Engineer: The target is the chloroplast ATP synthase epsilon chain from Pavlovaceae: MILSVIIIAPDRTFWQTEAEEAILPTTTGQIGILTGHAPLLASLDIGVLRVKSNGKWFPLVVIEGFAEVSDNKLTVVVNAAEQGSSINFDEAKSDLEKIPQISDESKSPKEKLSAIKLVKKIRARALAAELSLAIK

The starting binder is a 68-residue miniprotein: QSEENKEIMKRILEKGMDQWIKALRAEVEVDEETIKELLREMLSPFVDEETFEEIYDIALEAVDKENQ

Folding the sequences together gives this model.
Amino acid sequence: MILSVIIIAPDRTFWQTEAEEAILPTTTGQIGILTGHAPLLASLDIGVLRVKSNGKWFPLVVIEGFAEVSDNKLTVVVNAAEQGSSINFDEAKSDLEKIPQISDESKSPKEKLSAIKLVKKIRARALAAELSLAIK
Amino acid sequence: QSEENKEIMKRILEKGMDQWIKALRAEVEVDEETIKELLREMLSPFVDEETFEEIYDIALEAVDKENQ
């Protein structure tokens, strides 16, 4: 059996494919999804979603959302997504140098959350780009 | 197509917003008003204010019930 994967953003279907496996960046940790997986609803953190299709892993940066698994369908709904292969690794790695300034003492709760989200995005983009270079 | 994707998102949000409330509570020390505001901003592309309020109230009740 094969897993049917669809990744949806508010304004478009980002990607639709058939896959052997997906690894979800859930808010409680990484979860691997194979065919035959029990029904699942998980909240997605800002991170790297990995989809294995035709024997190859495709890393994507996802910006907050949900994943639903039912009947060998994985439906991913996120605010935004970005393919790792489209990310310039040198630029993403350079952005990691900004983290100390971003993660410095935010004063308000909202500013703290914004900083946490930005740090997660910078790290996810660097990881996704690195994985895309390794998967050739 | 956009309308169809918004409906899919609404269905999933109705089932899963309590997970995001719990996740935000666990990740940062923020008050509940800030959590609600952040969720409103995140979800505004997908649902109108009335729908957001309904889904949020249901999700919050579910989370509080677990804590009993």

Where does it sit?

Analyst: Binder helix 1 lies across the target's strands, touching I8, F66, E68 and V77. Binder helix 2 reaches target P10 and N79, as well as K110 and L113 in a helical region. All structures and effects here are model predictions, with no binding measured.

Engineer: Take K15→F/Q19→H/M42→Q. K15 salt-bridges target E68, Q19 hydrogen-bonds to the backbone of target L41 and S43, and M42 rests on target E64. What is the binding consequence?

Analyst: Reduced binding is predicted, and the mutant has no reliable placement. Losing the charge pair may contribute, but the mutations can't be separated. The starting design remains our template, the best so far.

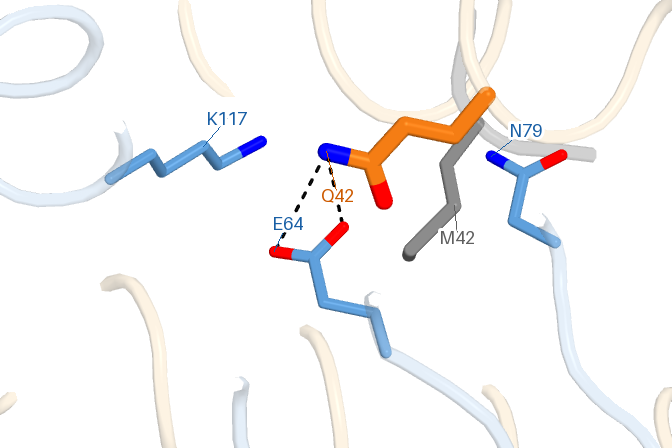
M42→Q near target E64, N79 and K117, with the old side chain gray, the new one orange and target residues blue. Here and below, any dashes link polar atoms that lie close in one sampled model; a bond that most other predictions lack is treated as absent in the text.

Engineer: G16, in helix 1, only grazes target L41 and F66. Does G16→I gain or lose affinity?

Analyst: Neither; predicted affinity is about conserved, so the template stands. Isoleucine packs against both residues, but the binder shifts and its I12 leaves target F66. The gains and losses may cancel.

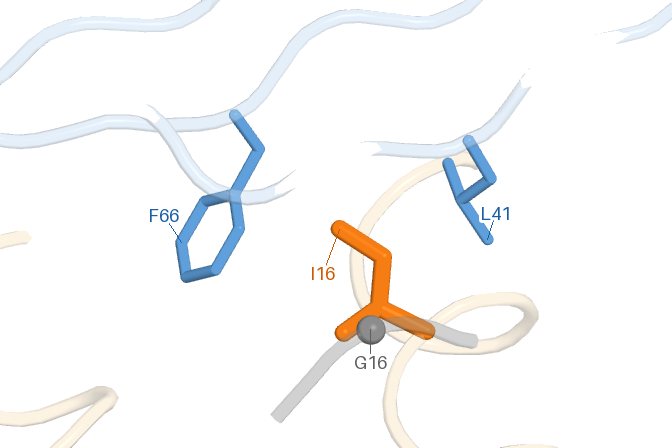
G16→I with target L41 and F66.

Engineer: Loop residue V28 has scant contact with target L113 and I116. Does V28→F sacrifice binding strength?

Analyst: No, predicted strength improves, and this becomes the template. The ring lies against target P109, K112 and L113, probably covering nonpolar surface that valine is too short to reach.

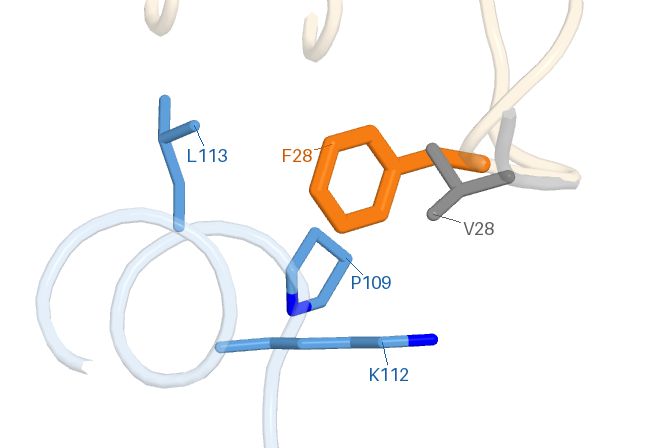
V28→F with target P109, K112 and L113, the old binder overlaid on the new pose.

Engineer: N5, in helix 1, touches target I8 and hydrogen-bonds to target T13 and the R12 backbone. Can N5→H out-bind the template?

Analyst: No, it is predicted to fall short. Histidine keeps those bonds and adds contacts, including target P10 and the A9 backbone, while binder I12 leaves target T75. The contacts don't readily explain the decline.

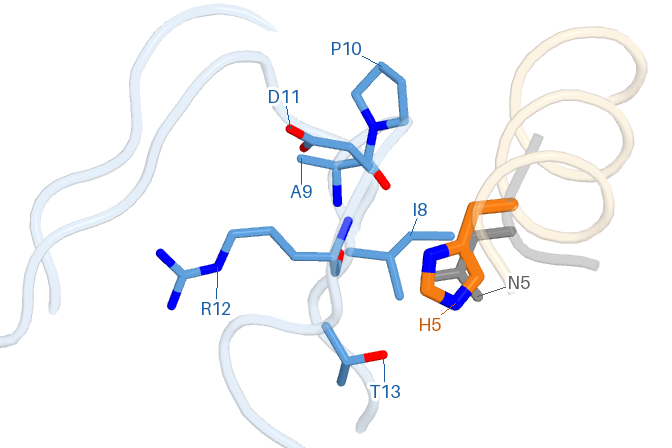
N5→H with target I8 through T13.

Engineer: M42, in helix 2, now leans on target L113. Would M42→F make binding worse or better?

Analyst: Worse, in the model. The ring turns to target E64, G65 and N79, and binder L38 loses target P109 and K110. A rigid side chain may fit here less easily than flexible methionine.

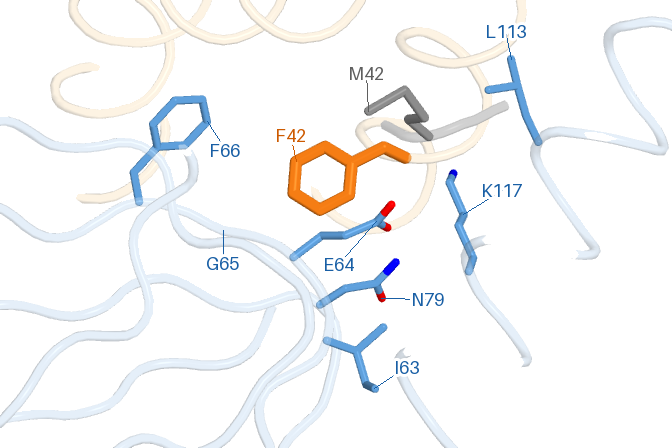
M42→F with target E64, G65, N79 and L113.

Engineer: S2, near the start of helix 1, brushes target P10 and D11. Before I order S2→L, does it hurt binding?

Analyst: No, it is predicted to help, and it joins the template. Leucine packs against target D11, and binder F46 picks up target V77. Extra buried surface may be responsible, though other contacts are lost.

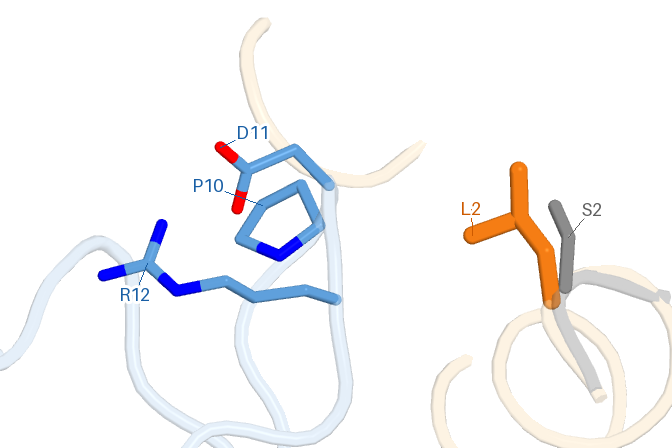
S2→L with target P10, D11 and R12.

Engineer: K15 still pairs with target E68. Summarise what K15→R does to binding.

Analyst: Predicted binding is essentially unaltered, so the template keeps lysine. Arginine preserves the salt bridge and also touches target L41. Either positive side chain seems adequate.

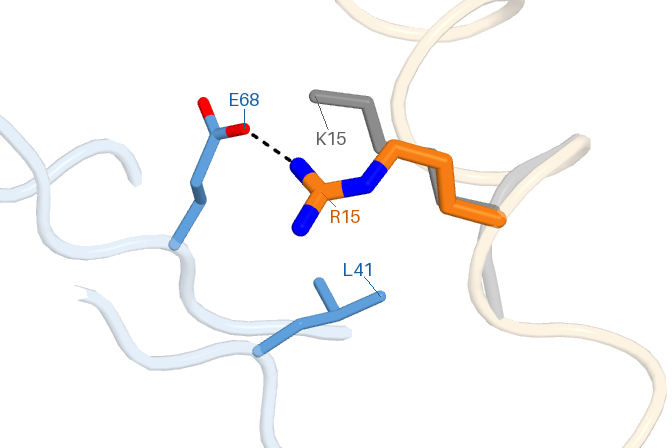
K15→R with target L41 and E68.

Engineer: W20, in helix 1, hydrogen-bonds to target S43 and covers G65 and F66. Is affinity gained or lost with W20→Y?

Analyst: The mutant loses predicted affinity. Tyrosine touches target S43 and F66 but gives up the hydrogen bond and G65, while binder F28 and L38 leave target P109. The smaller ring probably fills this spot less well.

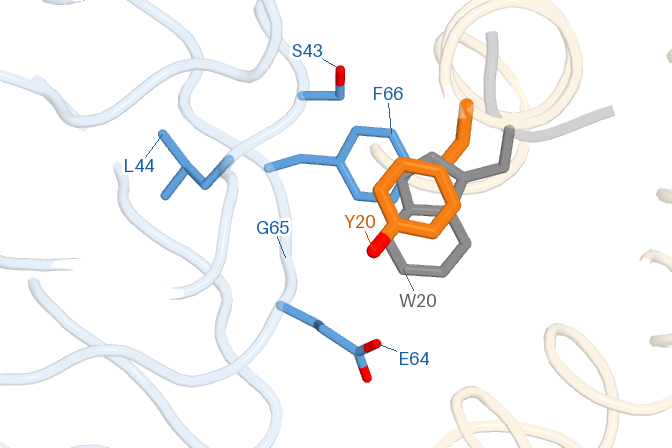
W20→Y with target S43, G65 and F66.

Engineer: E41, in helix 2, forms a salt bridge with target K110. Does E41→D cost any strength?

Analyst: No, computed strength is about preserved, and the template is unchanged. Aspartate keeps both the packing and the salt bridge, so the shorter acid apparently suffices.

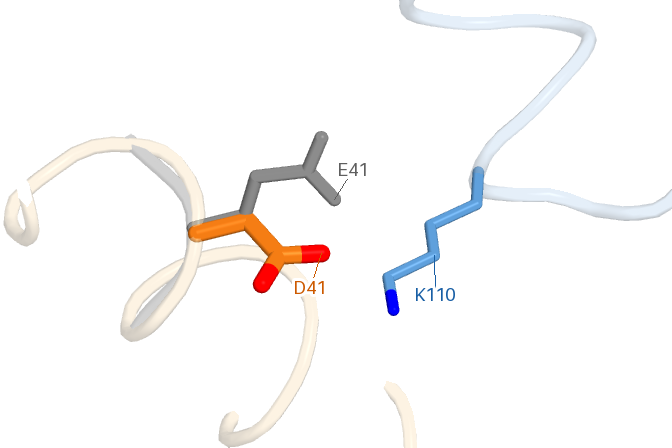
E41→D with target K110.

Engineer: Binder I8 touches the target's own I8, K15 pairs with target E68, and F28 lies on target P109, K112 and L113. Can I8→N/K15→H/F28→W beat the template?

Analyst: No, it is predicted to fall far short, with no dependable bound structure. A nonpolar contact turns polar, a positive charge is largely removed and a ring grows; any could contribute.

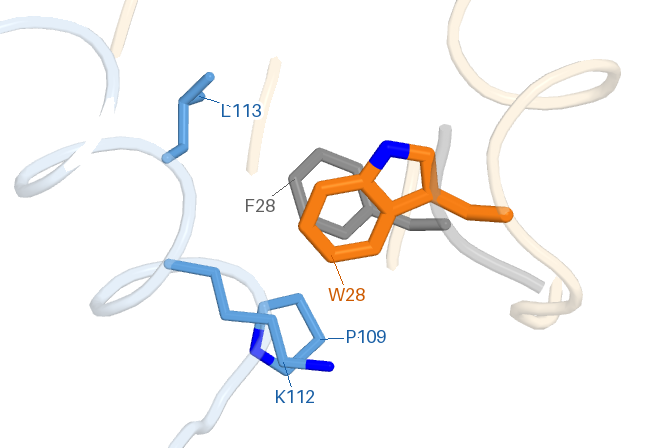
F28→W with target P109, K112 and L113, the mutant overlaid on the template's pose.

Engineer: Suppose we change only that ring on target P109, K112 and L113. Would F28→L bind worse or better?

Analyst: Much worse, by prediction. Leucine only skims target P109 and K112, and binder W20 loses its bond to target S43. As with valine, being nonpolar seems insufficient without the ring's reach.

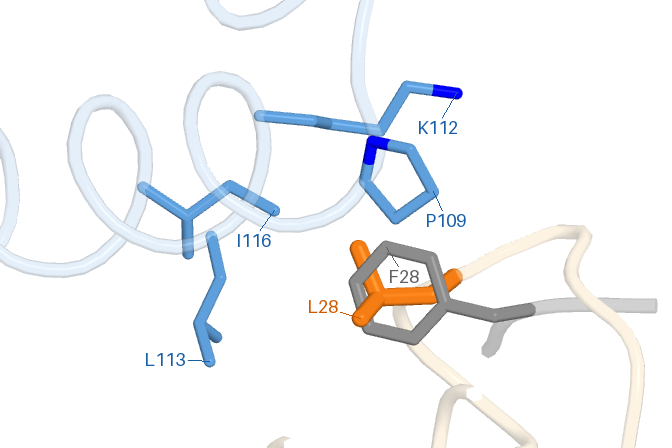
F28→L with target P109, K112, L113 and I116.

Engineer: Q19 now lightly touches target L41, A42, S43 and F66. L38 rests on target P109 and K110, and E41 pairs with that lysine. If I order Q19→T/L38→R/E41→M, does binding suffer?

Analyst: Yes, predicted binding suffers badly, and no trustworthy pose emerges. Removing an acid and adding arginine beside target K110 could cause repulsion, but no mutation is isolated here.

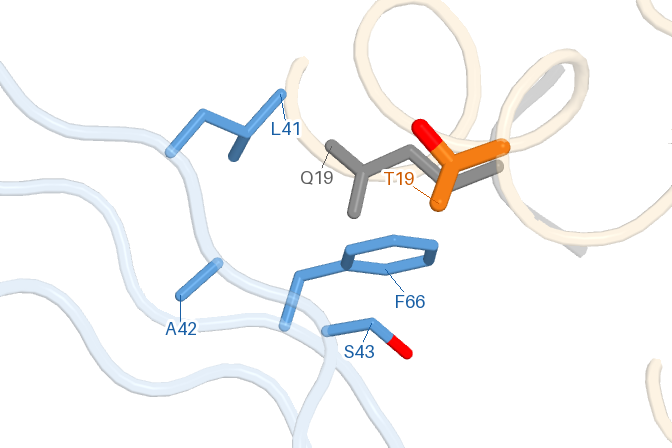
Q19→T with target L41, A42, S43 and F66, the mutant overlaid on the template's pose.

Engineer: F28→Y adds a hydroxyl to the ring on target P109, K112 and L113. What is the consequence?

Analyst: Sharply reduced binding is predicted. Tyrosine retains only target L113, and binder T34 and L38 leave target P109. The hydroxyl may be hard to accommodate against this nonpolar patch.

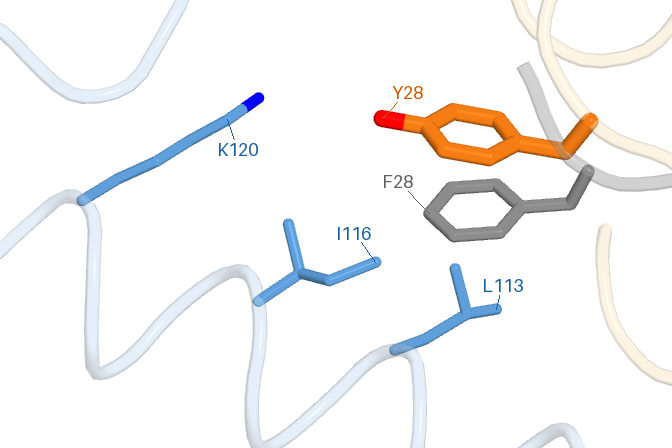
F28→Y with target L113, I116 and K120, the old binder overlaid on the new pose.

Engineer: Back to W20, against target S43, G65 and F66. Does W20→V gain or lose affinity?

Analyst: It loses a great deal of predicted affinity. Valine reaches only target F66, and binder N5 and M9 also lose contacts. The drop exceeds tyrosine's, suggesting that a broad side chain matters.

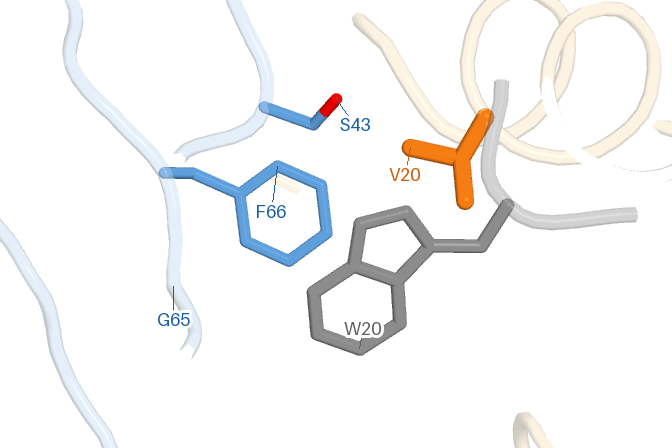
W20→V with target S43, G65 and F66.

Engineer: M42 still contacts target L113. Does M42→I sacrifice strength?

Analyst: Yes, modelled strength drops. Isoleucine keeps target L113 and adds E64 and a backbone hydrogen bond to N79, but binder W20 and F28 lose contacts. As with phenylalanine, a less flexible shape may unsettle other parts of the interface.

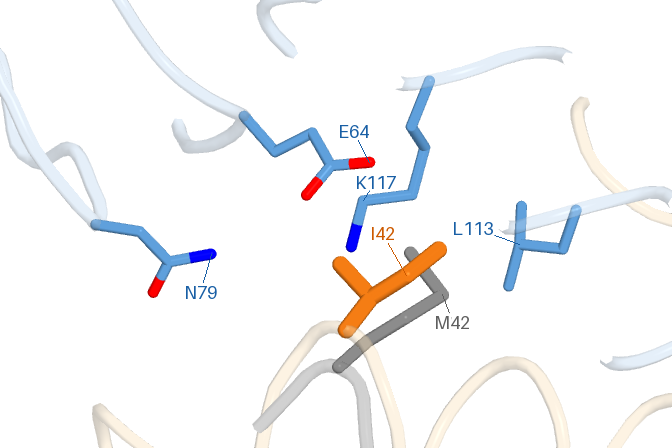
M42→I with target E64, N79, L113 and K117.

Engineer: N5 touches target I8 and hydrogen-bonds to target T13. Can N5→R outdo the template?

Analyst: No, the prediction puts it behind. Arginine reaches target R12 and the backbone of A9 and D11, but loses the T13 bond. Histidine kept that bond and also declined, so size may be the shared problem.

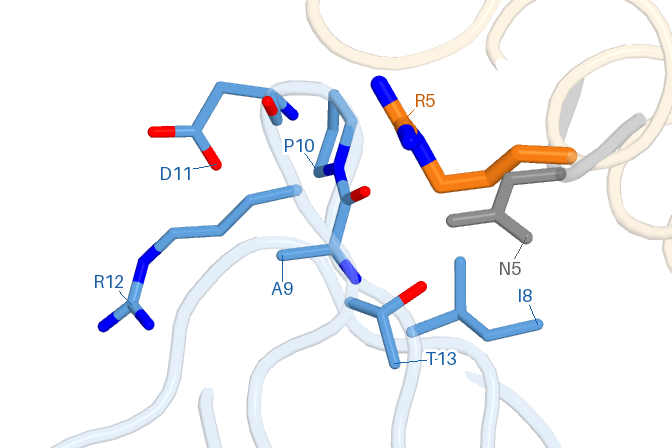
N5→R with target I8 through T13.

Engineer: L38, in helix 2, sits on target P109 and K110. Hypothetically, is L38→M worse or better?

Analyst: Predicted binding is worse. Methionine keeps both and adds target L113, while binder M42 loses L113 and binder E41 packs less against K110. In this setting it may displace its neighbours.

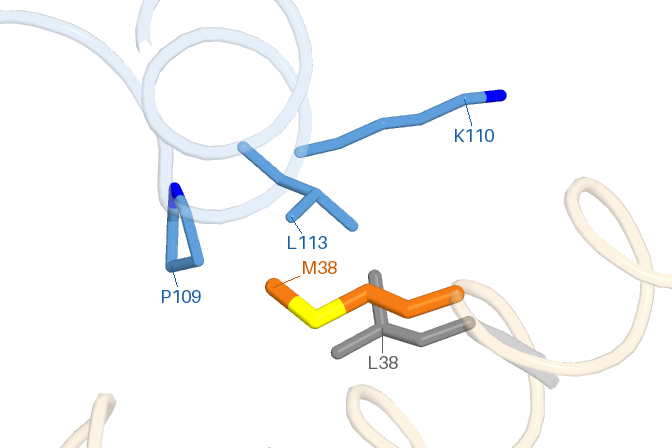
L38→M with target P109, K110 and L113.

Engineer: L13 packs against target F66, K15 pairs with target E68, and L38 touches target P109 and K110. Before I order L13→T/K15→R/L38→M, does it hurt binding?

Analyst: No, it is predicted to help greatly, and all three enter the template. Binder T13 scarcely touches target F66, R15 keeps the salt bridge, and M38 moves onto target L113. Binder W20 now packs against target T27 and S43.

Alone, K15→R is neutral and L38→M unfavourable in the model, which points to L13→T or the combination. A smaller residue at 13 may let helix 1 settle differently, but no mutant isolates it.

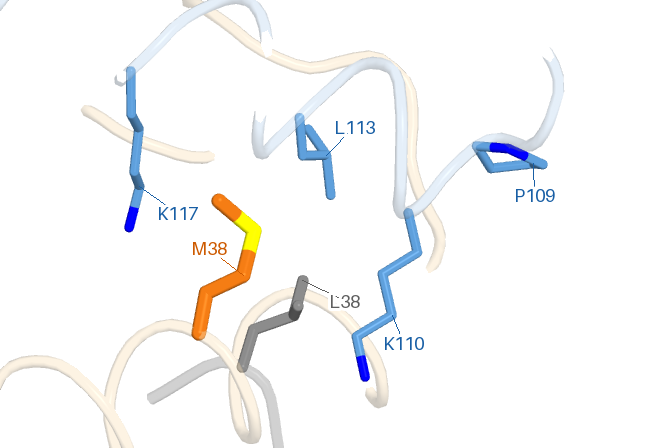
L38→M with target P109, K110, L113 and K117.

Engineer: W20 now touches target T27, S43, L44, E64 and F66, and hydrogen-bonds to the G65 backbone. Summarise the effect of W20→Y on this template.

Analyst: Greatly reduced binding is predicted. Tyrosine bonds to the target L44 backbone instead and loses E64, while binder F46 leaves target F66. Again, a single ring seems unable to replace tryptophan's larger surface.

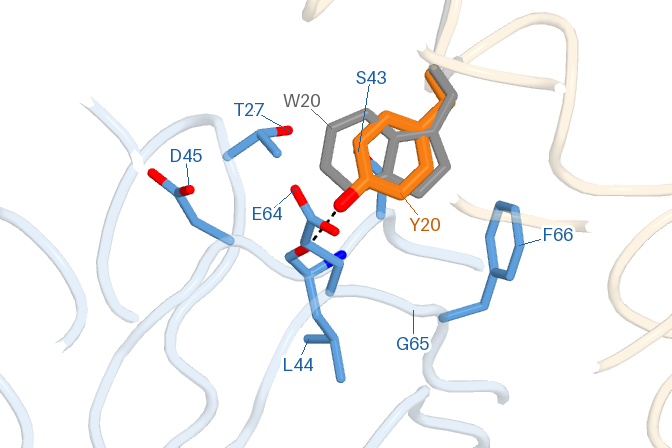
W20→Y with target T27, S43, L44, E64, G65 and F66.

Engineer: Which design is best overall?

Analyst: The one carrying S2→L/L13→T/K15→R/V28→F/L38→M. It has a confidently modelled interface and is predicted to bind far better than the start: QLEENKEIMKRITERGMDQWIKALRAEFEVDEETIKEMLREMLSPFVDEETFEEIYDIALEAVDKENQ

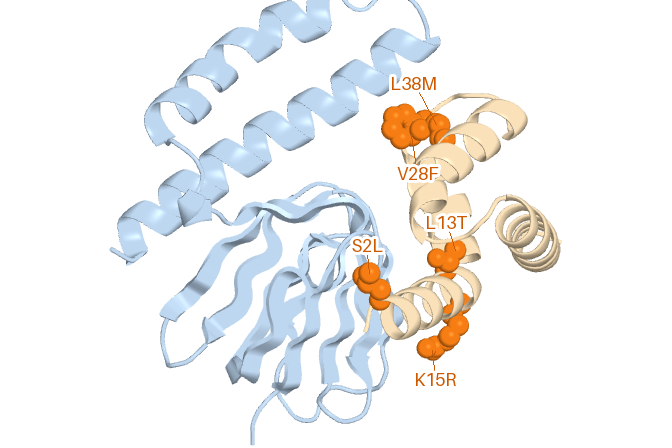
The final complex, with the target pale blue, the binder pale orange and side chains that differ from the start as orange spheres.

Engineer: What does this target want from a binder?

Analyst: The predictions favour two aromatic anchors: tryptophan at 20, between target T27, S43 and F66, and phenylalanine at 28, against target L113 and its neighbours. Binder M9, I12 and F46 supply nonpolar packing around target V77, although their roles aren't tested by mutation.

They also favour compact asparagine at 5, flexible methionine at 42 and leucine over serine at 2. Lysine and arginine serve about equally at 15, opposite target E68. Threonine at 13 and methionine at 38 are supported only as a set with R15.

The predictions argue against shrinking either anchor, adding a hydroxyl at 28, enlarging position 5 or putting a ring or branch at 42. Removing the charge at 15 or 41 also looks risky, though that evidence comes only from combined mutations. Extra contacts at one position are a poor guide when they cost contacts elsewhere.